# Side-chain replacements in a minibinder against an oyster G protein beta-like subunit

The target is guanine nucleotide-binding protein subunit beta-like protein 1, from Ostreidae.

Target sequence: MSVPGPPDPVFTLRGSGSPITYLKFSDPSTQQLFSGSEDGTIHIWDLKTHRSKGTLKTSSGQSVLWMEFISSDQLVTFGKDGVAHIYKAADGSWKHTGEIRTSAMGFCGGIILRQDNLLALPSNKTSAIDLYDLKTLQKVRSLFDSSSKLGMTMSIKSIADSSQFFVGYEDGSIGLWDSKHSEILDRTKFFEECVMCLDYSSGANLGICGSPSNMLSTWSTTENQIMKGSRLEIKNPGFNDIRIRGDHKIFATAGWDHTVRIFGVKKLRPLAVLTYHKDSVQCLDFSRDNMLACGSKDQHISLWKIY

Starting binder sequence: MDRERLKEKLKPIVKVIYKADDRTADRLLDAMTDEELEELKERARRSLKAFAPYLESNGVDIEAFLEE

The predicted pose of the binder on its target:
């Protein structure tokens, strides 16, 4: 008996009017999805009606690279203009309350280090990561490894409940950092090409990274060291995003080949190929209730229930 | 190849790979030393096969880059 193919998307969200560059589910209690677009617009989608409830303009018309909820009522965004914007929910809308101008030539977003109340963003200094205090919005540290030429920061990913985080670099390396230390904890080269995307699951002690090639690589951590794991060959090259579901059972890849591929975490087995989109899949997010949102250069968002 | 020609050849590649607009690509390339530009050129050359389908689908002329 073969495994059944994936269902059609449970819903599609259309009408953004621009390629989708980032997706973030809100807290399940509010049932919203935030989408960032290439034209700098953020749409707030009502998941009950599947219609846009409103928009935010967060940049000077430049692409939204990243967004994250600081809390249920606070949102940070980061754009290609190198400006992070802070919003607070009030009276049914989102009000701008602050900003950080990094002068970074933005190629990726950042992370929130929740235990430290810090925001980590790519720096205007190549390979460097700047740490900002979320209360004062002032830079408190800059993290830079002078011992190697890593190239540009391509991705920054947090480790749950930790001051530590991973950075993917243009030279094909992944670095392990701790916000409390000035020196990189470990660095391991995975690809000859840049790291395009990565994600890490603390629950599975598993990292997964992708390059422009058709190879995915995995790693684990032991005593502040990156330990290379398996390699996985995919039919078609190129990944824009990788997300591990919160229960650590599956992960998804956003392909240049217009597909979203689903894999089991335990054995890295292919489980499904989702073929709805008509152009590169740019971004993914899993909700806490196991919805998958996929955003594409085709300007559409697809929503999936993956069991 | 002089610095300005090298930046001109690298700009379309930088725009696609790093999803940079014209202004960001120019600022990036202008901020690089000659050594950094040569390193970027060599990384691009080594990675070209892996990126070629993506670059071509985004309008980059691979043949023009390789003519040097």
């Amino acid at each position: 008996m073969s495994v059944p193919g994936p269902p059609d998307p449970v819903f599609t969200l259309r009408g953004s009017g621009s390629p989708i560059t980032y997706l973030k589910f809100s807290d399940p209690s509010t049932q919203q999805l935030f989408s960032g677009s290439e034209d700098g617009t953020i749409h707030i989608w009502d998941l009950k009606t599947h219609r846009s409830k409103g928009t935010l303009k967060t940049s000077s018309g430049q692409s939204v690279l990243w967004m994250e909820f600081i809390s249920s009522d606070q949102l940070v965004t980061f754009g290609k203009d190198g400006v992070a914007h802070i919003y607070k929910a009030a009276d049914g809308s989102w009000k701008h309350t602050g900003e950080i101008r990094t002068s970074a030539m933005g190629f990726c977003g950042g992370i929130i280090l929740r235990q430290d109340n810090l925001l980590a963003l790519p720096s205007n200094k190549t390979s460097a990561i700047d740490l900002y205090d979320l209360k004062t919005l002032q830079k408190v540290r800059s993290l830079f490894d002078s011992s190697s030429k890593l190239g540009m920061t391509m991705s920054i990913k947090s480790i749950a409940d930790s001051s530590q985080f991973f950075v993917g670099y243009e030279d094909g390396s992944i670095g392990l950092w701790d916000s409390k230390h000035s020196e990189i904890l470990d660095r391991t080269k995975f690809f000859e090409e840049c790291v395009m995307c990565l994600d890490y699951s603390s629950g599975a002690n598993l990292g997964i990274c992708g390059s422009p090639s058709n190879m995915l690589s995995t790693w684990s951590t032991t005593e502040n060291q990156i330990m290379k794991g398996s390699r996985l060959e995919i039919k078609n090259p190129g990944f824009n995003d990788i997300r591990i579901r919160g229960d650590h059972k599956i992960f998804a890849t956003a392909g240049w080949d217009h597909t979203v591929r689903i894999f089991g975490v335990k054995k890295l087995r292919p489980l499904a190929v989702l073929t709805y989109h008509k152009d590169s899949v740019q971004c993914l997010d899993f909700s806490r209730d196991n919805m998958l949102a996929c955003g594409s250069k085709d300007q559409h968002i697809s929503l999936w229930k993956i069991y | 190849m002089d610095r300005e020609r090298l930046k001109e050849k690298l700009k379309p590649i930088v725009k696609v790979i790093y999803k940079a607009d014209d202004r960001t690509a120019d600022r990036l390339l202008d901020a690089m030393t000659d050594e950094e530009l040569e390193e970027l050129k060599e990384r691009a050359r080594r990675s070209l096969k892996a990126f070629a389908p993506y670059l071509e689908s985004n309008g980059v002329d691979i043949e023009a880059f390789l003519e040097e």

All structures and binding changes here come from computation on predicted interfaces, and none is measured.

## T24E

The first mutant puts a negative charge on binder helix 2. The starting design, our initial baseline, has no reliable placement on the target, so T24 has no contacts to assign.

The prediction for T24E against the baseline comes out about even. The mutant cannot be placed either, which suggests that this charge alone is too little to anchor it, and it is not kept.

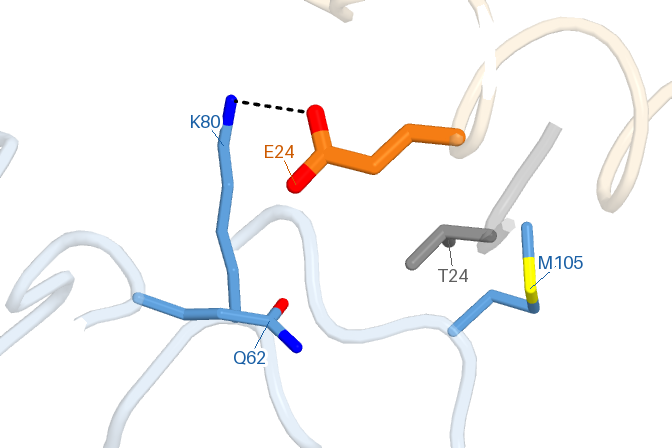
Binder T24E near target Q62, K80 and M105, with the old side chain in gray, the new one in orange and target residues in blue. Each close-up shows one of several predicted models, with close polar atoms joined by dashes; only those that persist from model to model count as bonds in the text.

## S47N/Y54G

In binder helix 3, a serine becomes a larger amide and a tyrosine loses its whole side chain. Neither original residue has a known partner.

Taken as a pair, S47N/Y54G appears neutral for predicted binding. The docking stays uncertain, leaving no contacts to interpret, and the baseline stands.

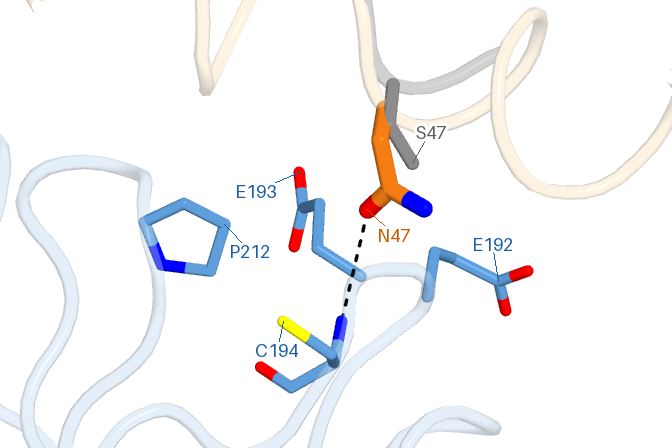
Binder S47N with target E192, E193, C194 and P212.

## K19R/T24E

This mutant combines the helix 2 glutamate with arginine in place of a binder loop lysine. Contacts for K19 and T24 are undefined in the baseline.

Versus that baseline, K19R/T24E is predicted to bind about equally well and is set aside. It does settle into a pose, though. Binder R19 hydrogen-bonds through its backbone to target K80, and also bonds to the backbones of target M196 and N240. Binder E24 lies against target K80 in a salt bridge. Plausible contacts evidently do not guarantee a better prediction.

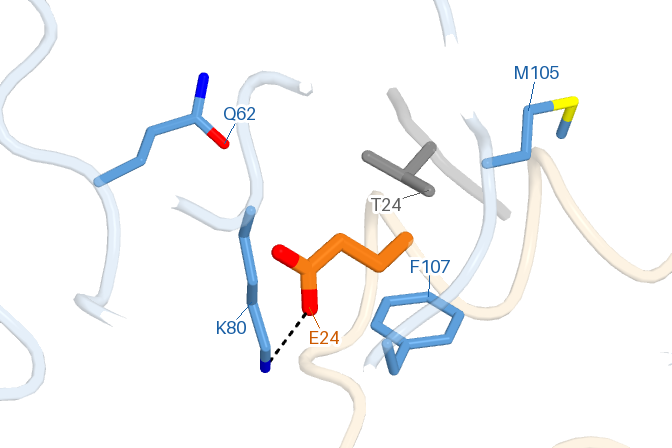
Binder T24E with target Q62, K80, M105 and F107.

## F51M/I62V

An aromatic ring in binder helix 3 becomes a flexible methionine, and an isoleucine in helix 4 shrinks by one carbon. Neither old side chain can be located relative to the target.

The expected affinity of F51M/I62V shows no real departure from the baseline. No dependable binding mode emerges, and neither replacement is carried forward.

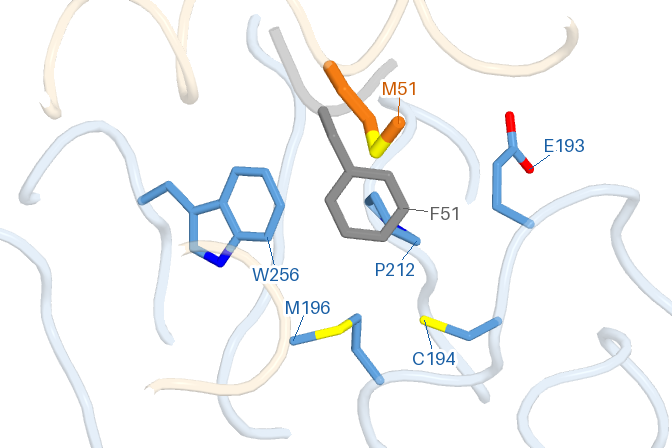
Binder F51M with target E193, C194, M196, P212 and W256.

## R43K/R46Q

Two arginines in binder helix 3, both without assignable contacts, are replaced. Lysine keeps the positive charge at 43, while glutamine removes it at 46.

Set against the baseline, R43K/R46Q comes out worse in the prediction and is dropped. Losing charge or arginine's hydrogen-bonding capacity might matter, but with neither design reliably docked, contacts cannot explain the decline.

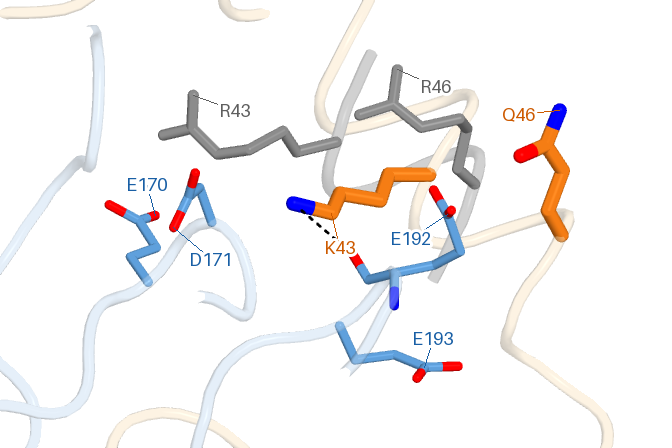
Binder R43K/R46Q with target E170, D171, E192 and E193.

## F51M

The methionine at binder position 51 now comes without I62V. What F51 touches in the baseline is still unresolved.

Taken on its own, F51M appears binding-neutral in the model. Its placement remains uncertain, so this says little about what the position would prefer in a formed interface. The starting design stays.

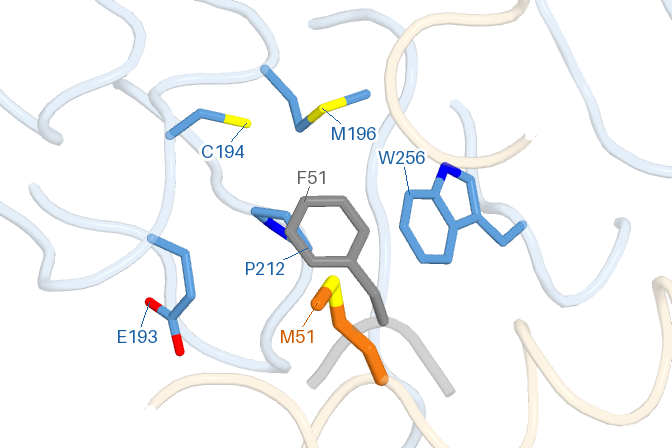
Binder F51M beside target E193, C194, M196, P212 and W256.

## K19R/Y54G

Here the binder's loop arginine is combined with the glycine in helix 3. The baseline offers no trustworthy contacts for K19 or Y54.

Versus the baseline, K19R/Y54G is expected to bind about equally well and is not kept. Unlike K19R/T24E, it finds no clear pose, so R19 does not seem sufficient to place the binder.

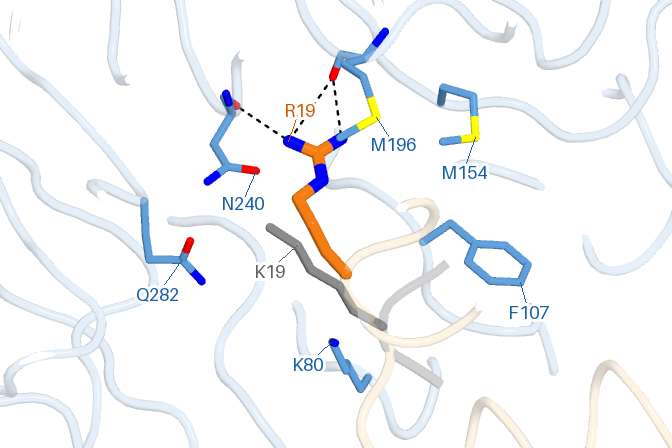
Binder K19R with target K80, F107, M154, M196, N240 and Q282.

## T24E/L40R

The helix 2 glutamate is paired with a leucine-to-arginine replacement in binder helix 3. Neither T24 nor L40 has an established target partner.

The predicted affinity of T24E/L40R is a large improvement, and this mutant becomes the new baseline. The binder now has a defined pose. Its E24 rests against target K80 and F107, forming a salt bridge with the lysine, while its R40 forms salt bridges with target E170 and E193.

The likely reason is that complementary charges on separate helices fix the binder's orientation. T24E alone is neutral, so adding L40R makes the difference, but whether R40 would work without E24 is untested.

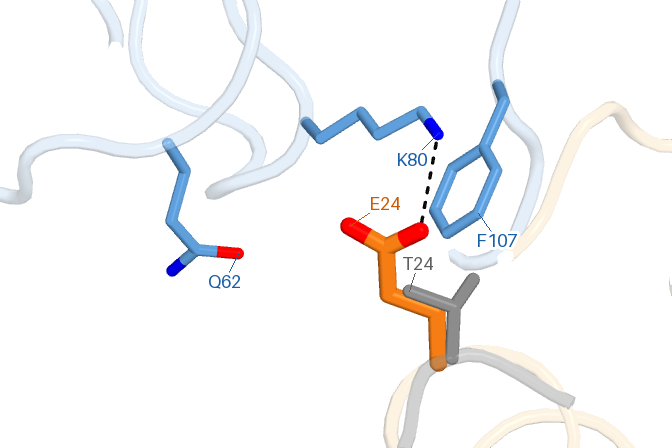
Binder T24E with target Q62, K80 and F107, the old binder overlaid on the new pose.

## S47D/Y54L

Both replacements fall in binder helix 3. S47 sits against target E192 and E193 and hydrogen-bonds to the latter, while binder Y54 leans on target W256.

Against the baseline, S47D/Y54L comes out far worse in the prediction and is discarded. Binder D47 still touches target E193 but makes no hydrogen bond, and binder L54 still reaches target W256. Elsewhere, binder V16 loses target W256 and binder I17 loses target E193 and C194, although binder K19 and A50 gain contacts. Pressing an aspartate against a glutamate probably causes repulsion, but its effect cannot be separated from that of Y54L.

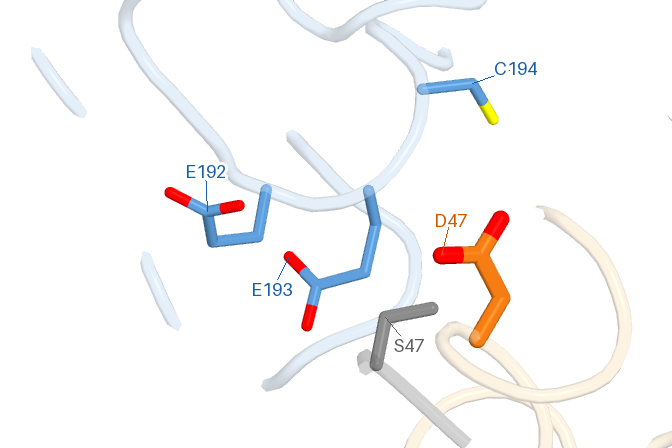
Binder S47D with target E192, E193 and C194.

## I17N/R46H

Binder I17, in helix 1, nestles against target E193, C194 and P212 and becomes a polar amide. Binder R46, in helix 3, forms a salt bridge with target E192 and becomes a shorter, mostly uncharged histidine.

Taken together, these replacements appear to disfavor binding in the model, so the baseline holds. N17 keeps only target C194, and H46 just grazes target E192. The bonds from binder R40 and S47 to target E193 disappear, as does the contact between binder F51 and target W256. Reduced nonpolar packing, lost charge pairing or both could be responsible.

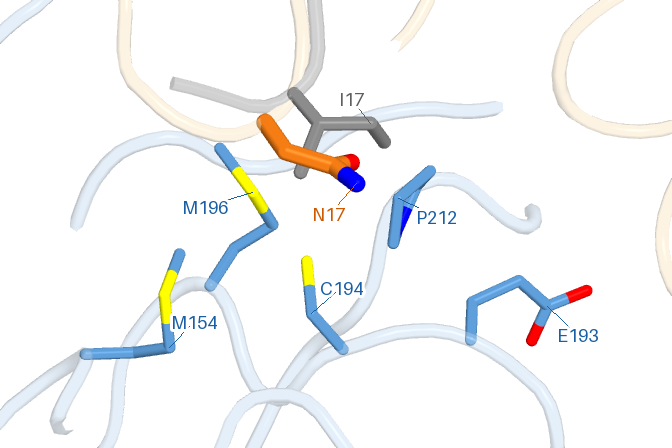
Binder I17N with target M154, E193, C194, M196 and P212.

## S47N/F51M

This mutant enlarges binder S47, which lies beside target E192 and E193. It also removes the ring of binder F51, which spans target P212, P237 and W256.

Versus the baseline, S47N/F51M is predicted to bind worse and is dropped. N47 preserves the hydrogen bond to target E193 but not the packing, and M51 only brushes target P212. Binder V16 and I17 lose contacts too, and a new salt bridge from binder E36 to target K149 does not make up the difference. The ring may matter once the binder is docked, which would fit F51M being neutral earlier, but S47N could also contribute.

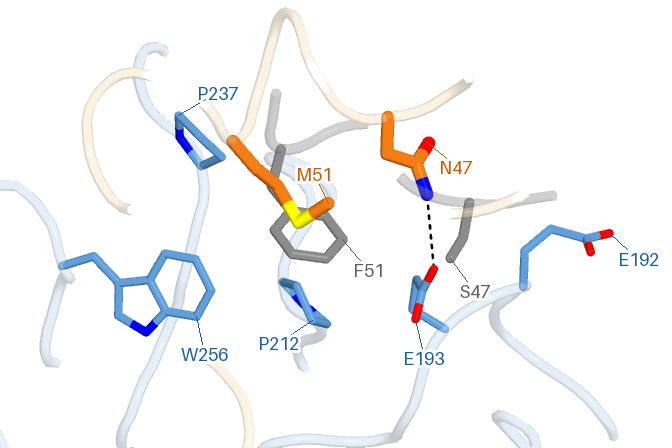
Binder S47N/F51M with target E192, E193, P212, P237 and W256.

## Y18M

Methionine replaces binder Y18, a helix 1 residue that rests on target M152 and M154 and hydrogen-bonds to target E170.

The computed affinity of Y18M declines from the baseline, so tyrosine stays. M18 keeps both target methionines and adds target F107, but the hydrogen bond is gone. Binder I17 also loses packing, and binder R40 loses its salt bridge to target E193. Tyrosine probably suits this spot because it offers both a ring for the methionines and a hydroxyl for the acid.

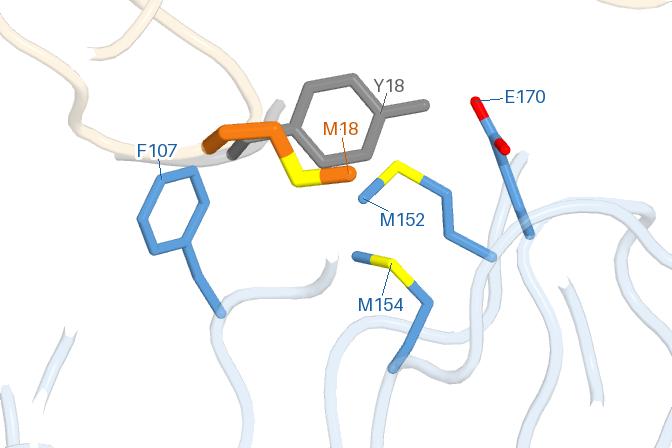
Binder Y18M with target F107, M152, M154 and E170.

## Y54G/S57M

Binder Y54, which contacts target W256, is cut back to glycine. About one turn along helix 3, S57 has no consistent target partner and becomes methionine.

Compared with the baseline, Y54G/S57M comes out better in the prediction, and both replacements are carried forward. M57 lies across target P237, W256 and D257, while G54 only skims the surface. Binder F51 picks up target S211 and S213, though binder I17, R43 and S47 each give up some packing. Removing the tyrosine may let the helix settle differently while methionine takes over at target W256, but neither replacement is tested alone.

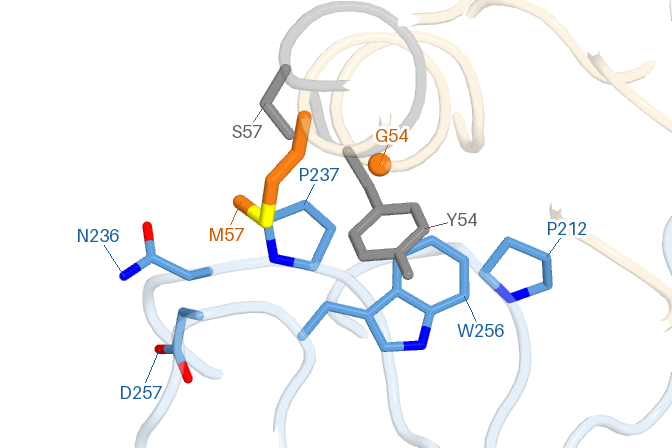
Binder Y54G/S57M with target P212, N236, P237, W256 and D257, the old binder overlaid on the new pose.

## I17L

Binder I17 now touches target C194 and P212. Leucine has the same size and nonpolar character but branches farther from the backbone.

Taken on its own, I17L appears to favor predicted binding, and it joins the baseline. L17 keeps only target P212, and binder Y18 and F51 lose some packing. However, binder K19 now rests on target M196, and binder R43 hydrogen-bonds to the backbones of target E170 and E192. The benefit therefore looks indirect, perhaps from a small shift that seats those residues better.

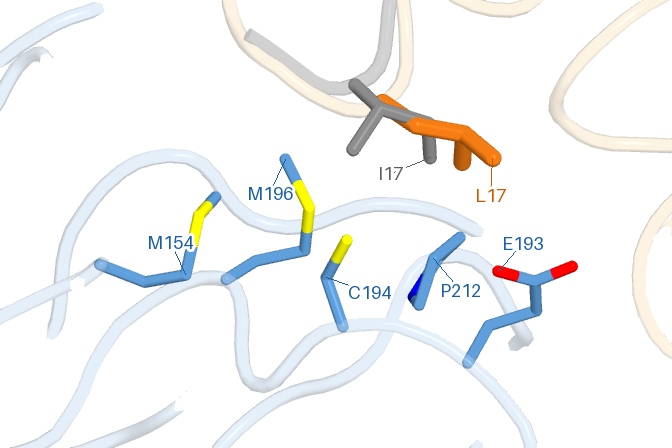
Binder I17L with target M154, E193, C194, M196 and P212.

## M57W

A bulky tryptophan replaces binder M57, which covers target P237, W256 and D257.

Versus the baseline, M57W is expected to bind worse and is not kept. W57 reaches only target W256, although binder L17 and Y18 regain target C194 and M154, respectively. The rigid ring probably cannot follow this surface as a flexible methionine does.

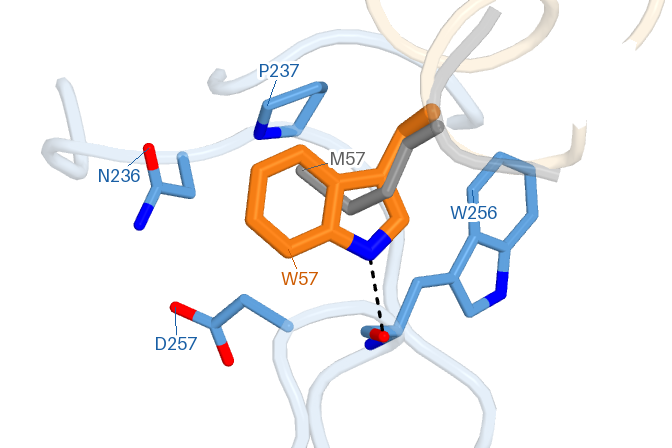
Binder M57W with target N236, P237, W256 and D257.

## L28I

Binder L28, in helix 2, sits on target M105 and F107 and is exchanged for its isomer.

The modelled affinity of L28I shows little departure from the baseline, so leucine remains. I28 keeps target F107 and trades target M105 for M152, while binder L17 gains target E193. One nonpolar contact seems to stand in for another.

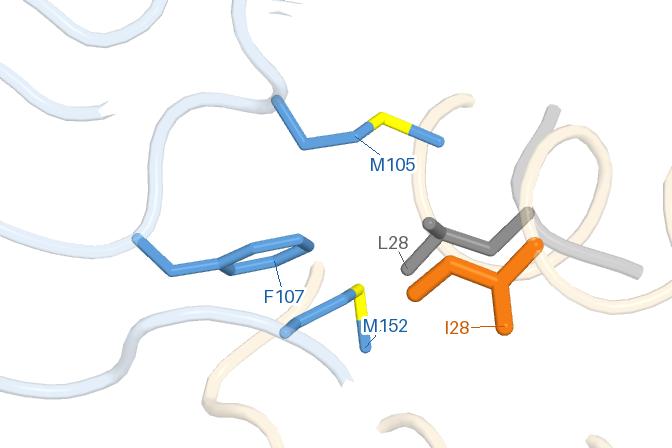
Binder L28I with target M105, F107 and M152.

## R40Y/P53V

In binder helix 3, tyrosine replaces R40, which forms a salt bridge with target E193. Valine replaces binder P53, which has only a glancing contact with target P237.

Against the baseline, R40Y/P53V comes out far worse in the prediction and is rejected. Y40 scarcely reaches target E170, and V53 has no stable partner. Binder R43 also loses its salt bridge to target E193 and binder M57 slips off target P237, although binder R46 pairs with target E192. Losing positive charge at the acidic patch is a likely cause, but removing the proline may also reshape the helix.

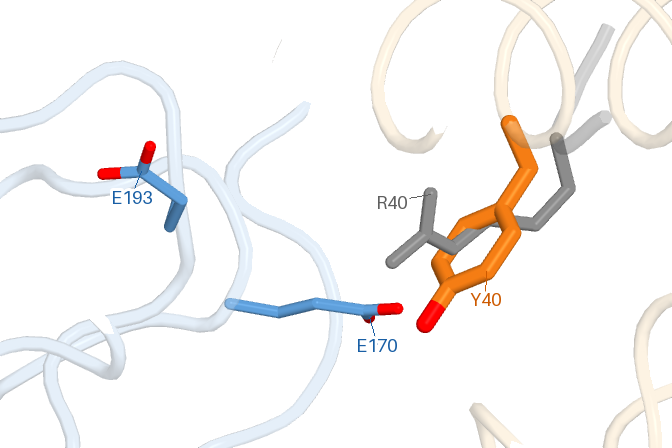
Binder R40Y with target E170 and E193.

## The resulting design

The best design overall is I17L/T24E/L40R/Y54G/S57M. It has a confidently modelled interface and is predicted to bind far better than the start.

Final binder sequence: MDRERLKEKLKPIVKVLYKADDREADRLLDAMTDEELEERKERARRSLKAFAPGLEMNGVDIEAFLEE

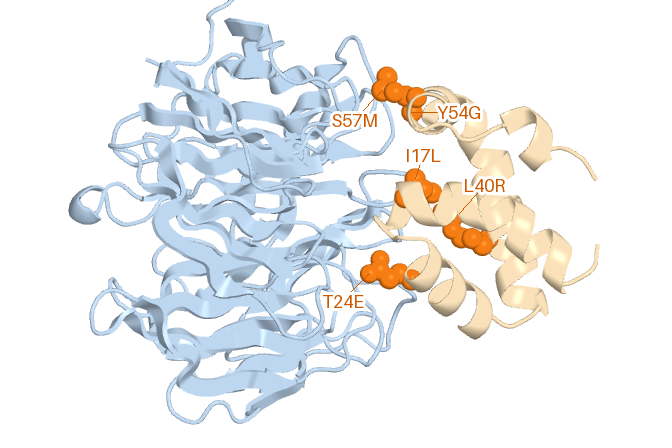
The whole final complex, with the target in pale blue, the binder in pale orange and the side chains that differ from the start as orange spheres.

## What this target wants from a binder

The predictions favor matched charges at two sites. Binder R40 and R43 face the acidic patch of target E170, E192 and E193, while binder E24 pairs with target K80. A small, neutral serine at binder position 47 adds a hydrogen bond to target E193.

Around those anchors, they favor tyrosine at binder 18 for target M152 and E170, leucine at binder 17 for target P212, and leucine or isoleucine at binder 28 for target F107. Binder K19 hydrogen-bonds to the backbones of target M196 and N240. Along helix 3, the preferred combination is binder F51 on target P212, glycine at 54, and a flexible methionine at 57 across target P237, W256 and D257.

The clearest things to avoid are methionine at binder 18 and tryptophan at 57, since each lowers predicted binding alone. Paired replacements also argue, less directly, against an acid at 47, a polar residue at 17, and giving up the ring at 51 or the arginines at 40, 43 and 46.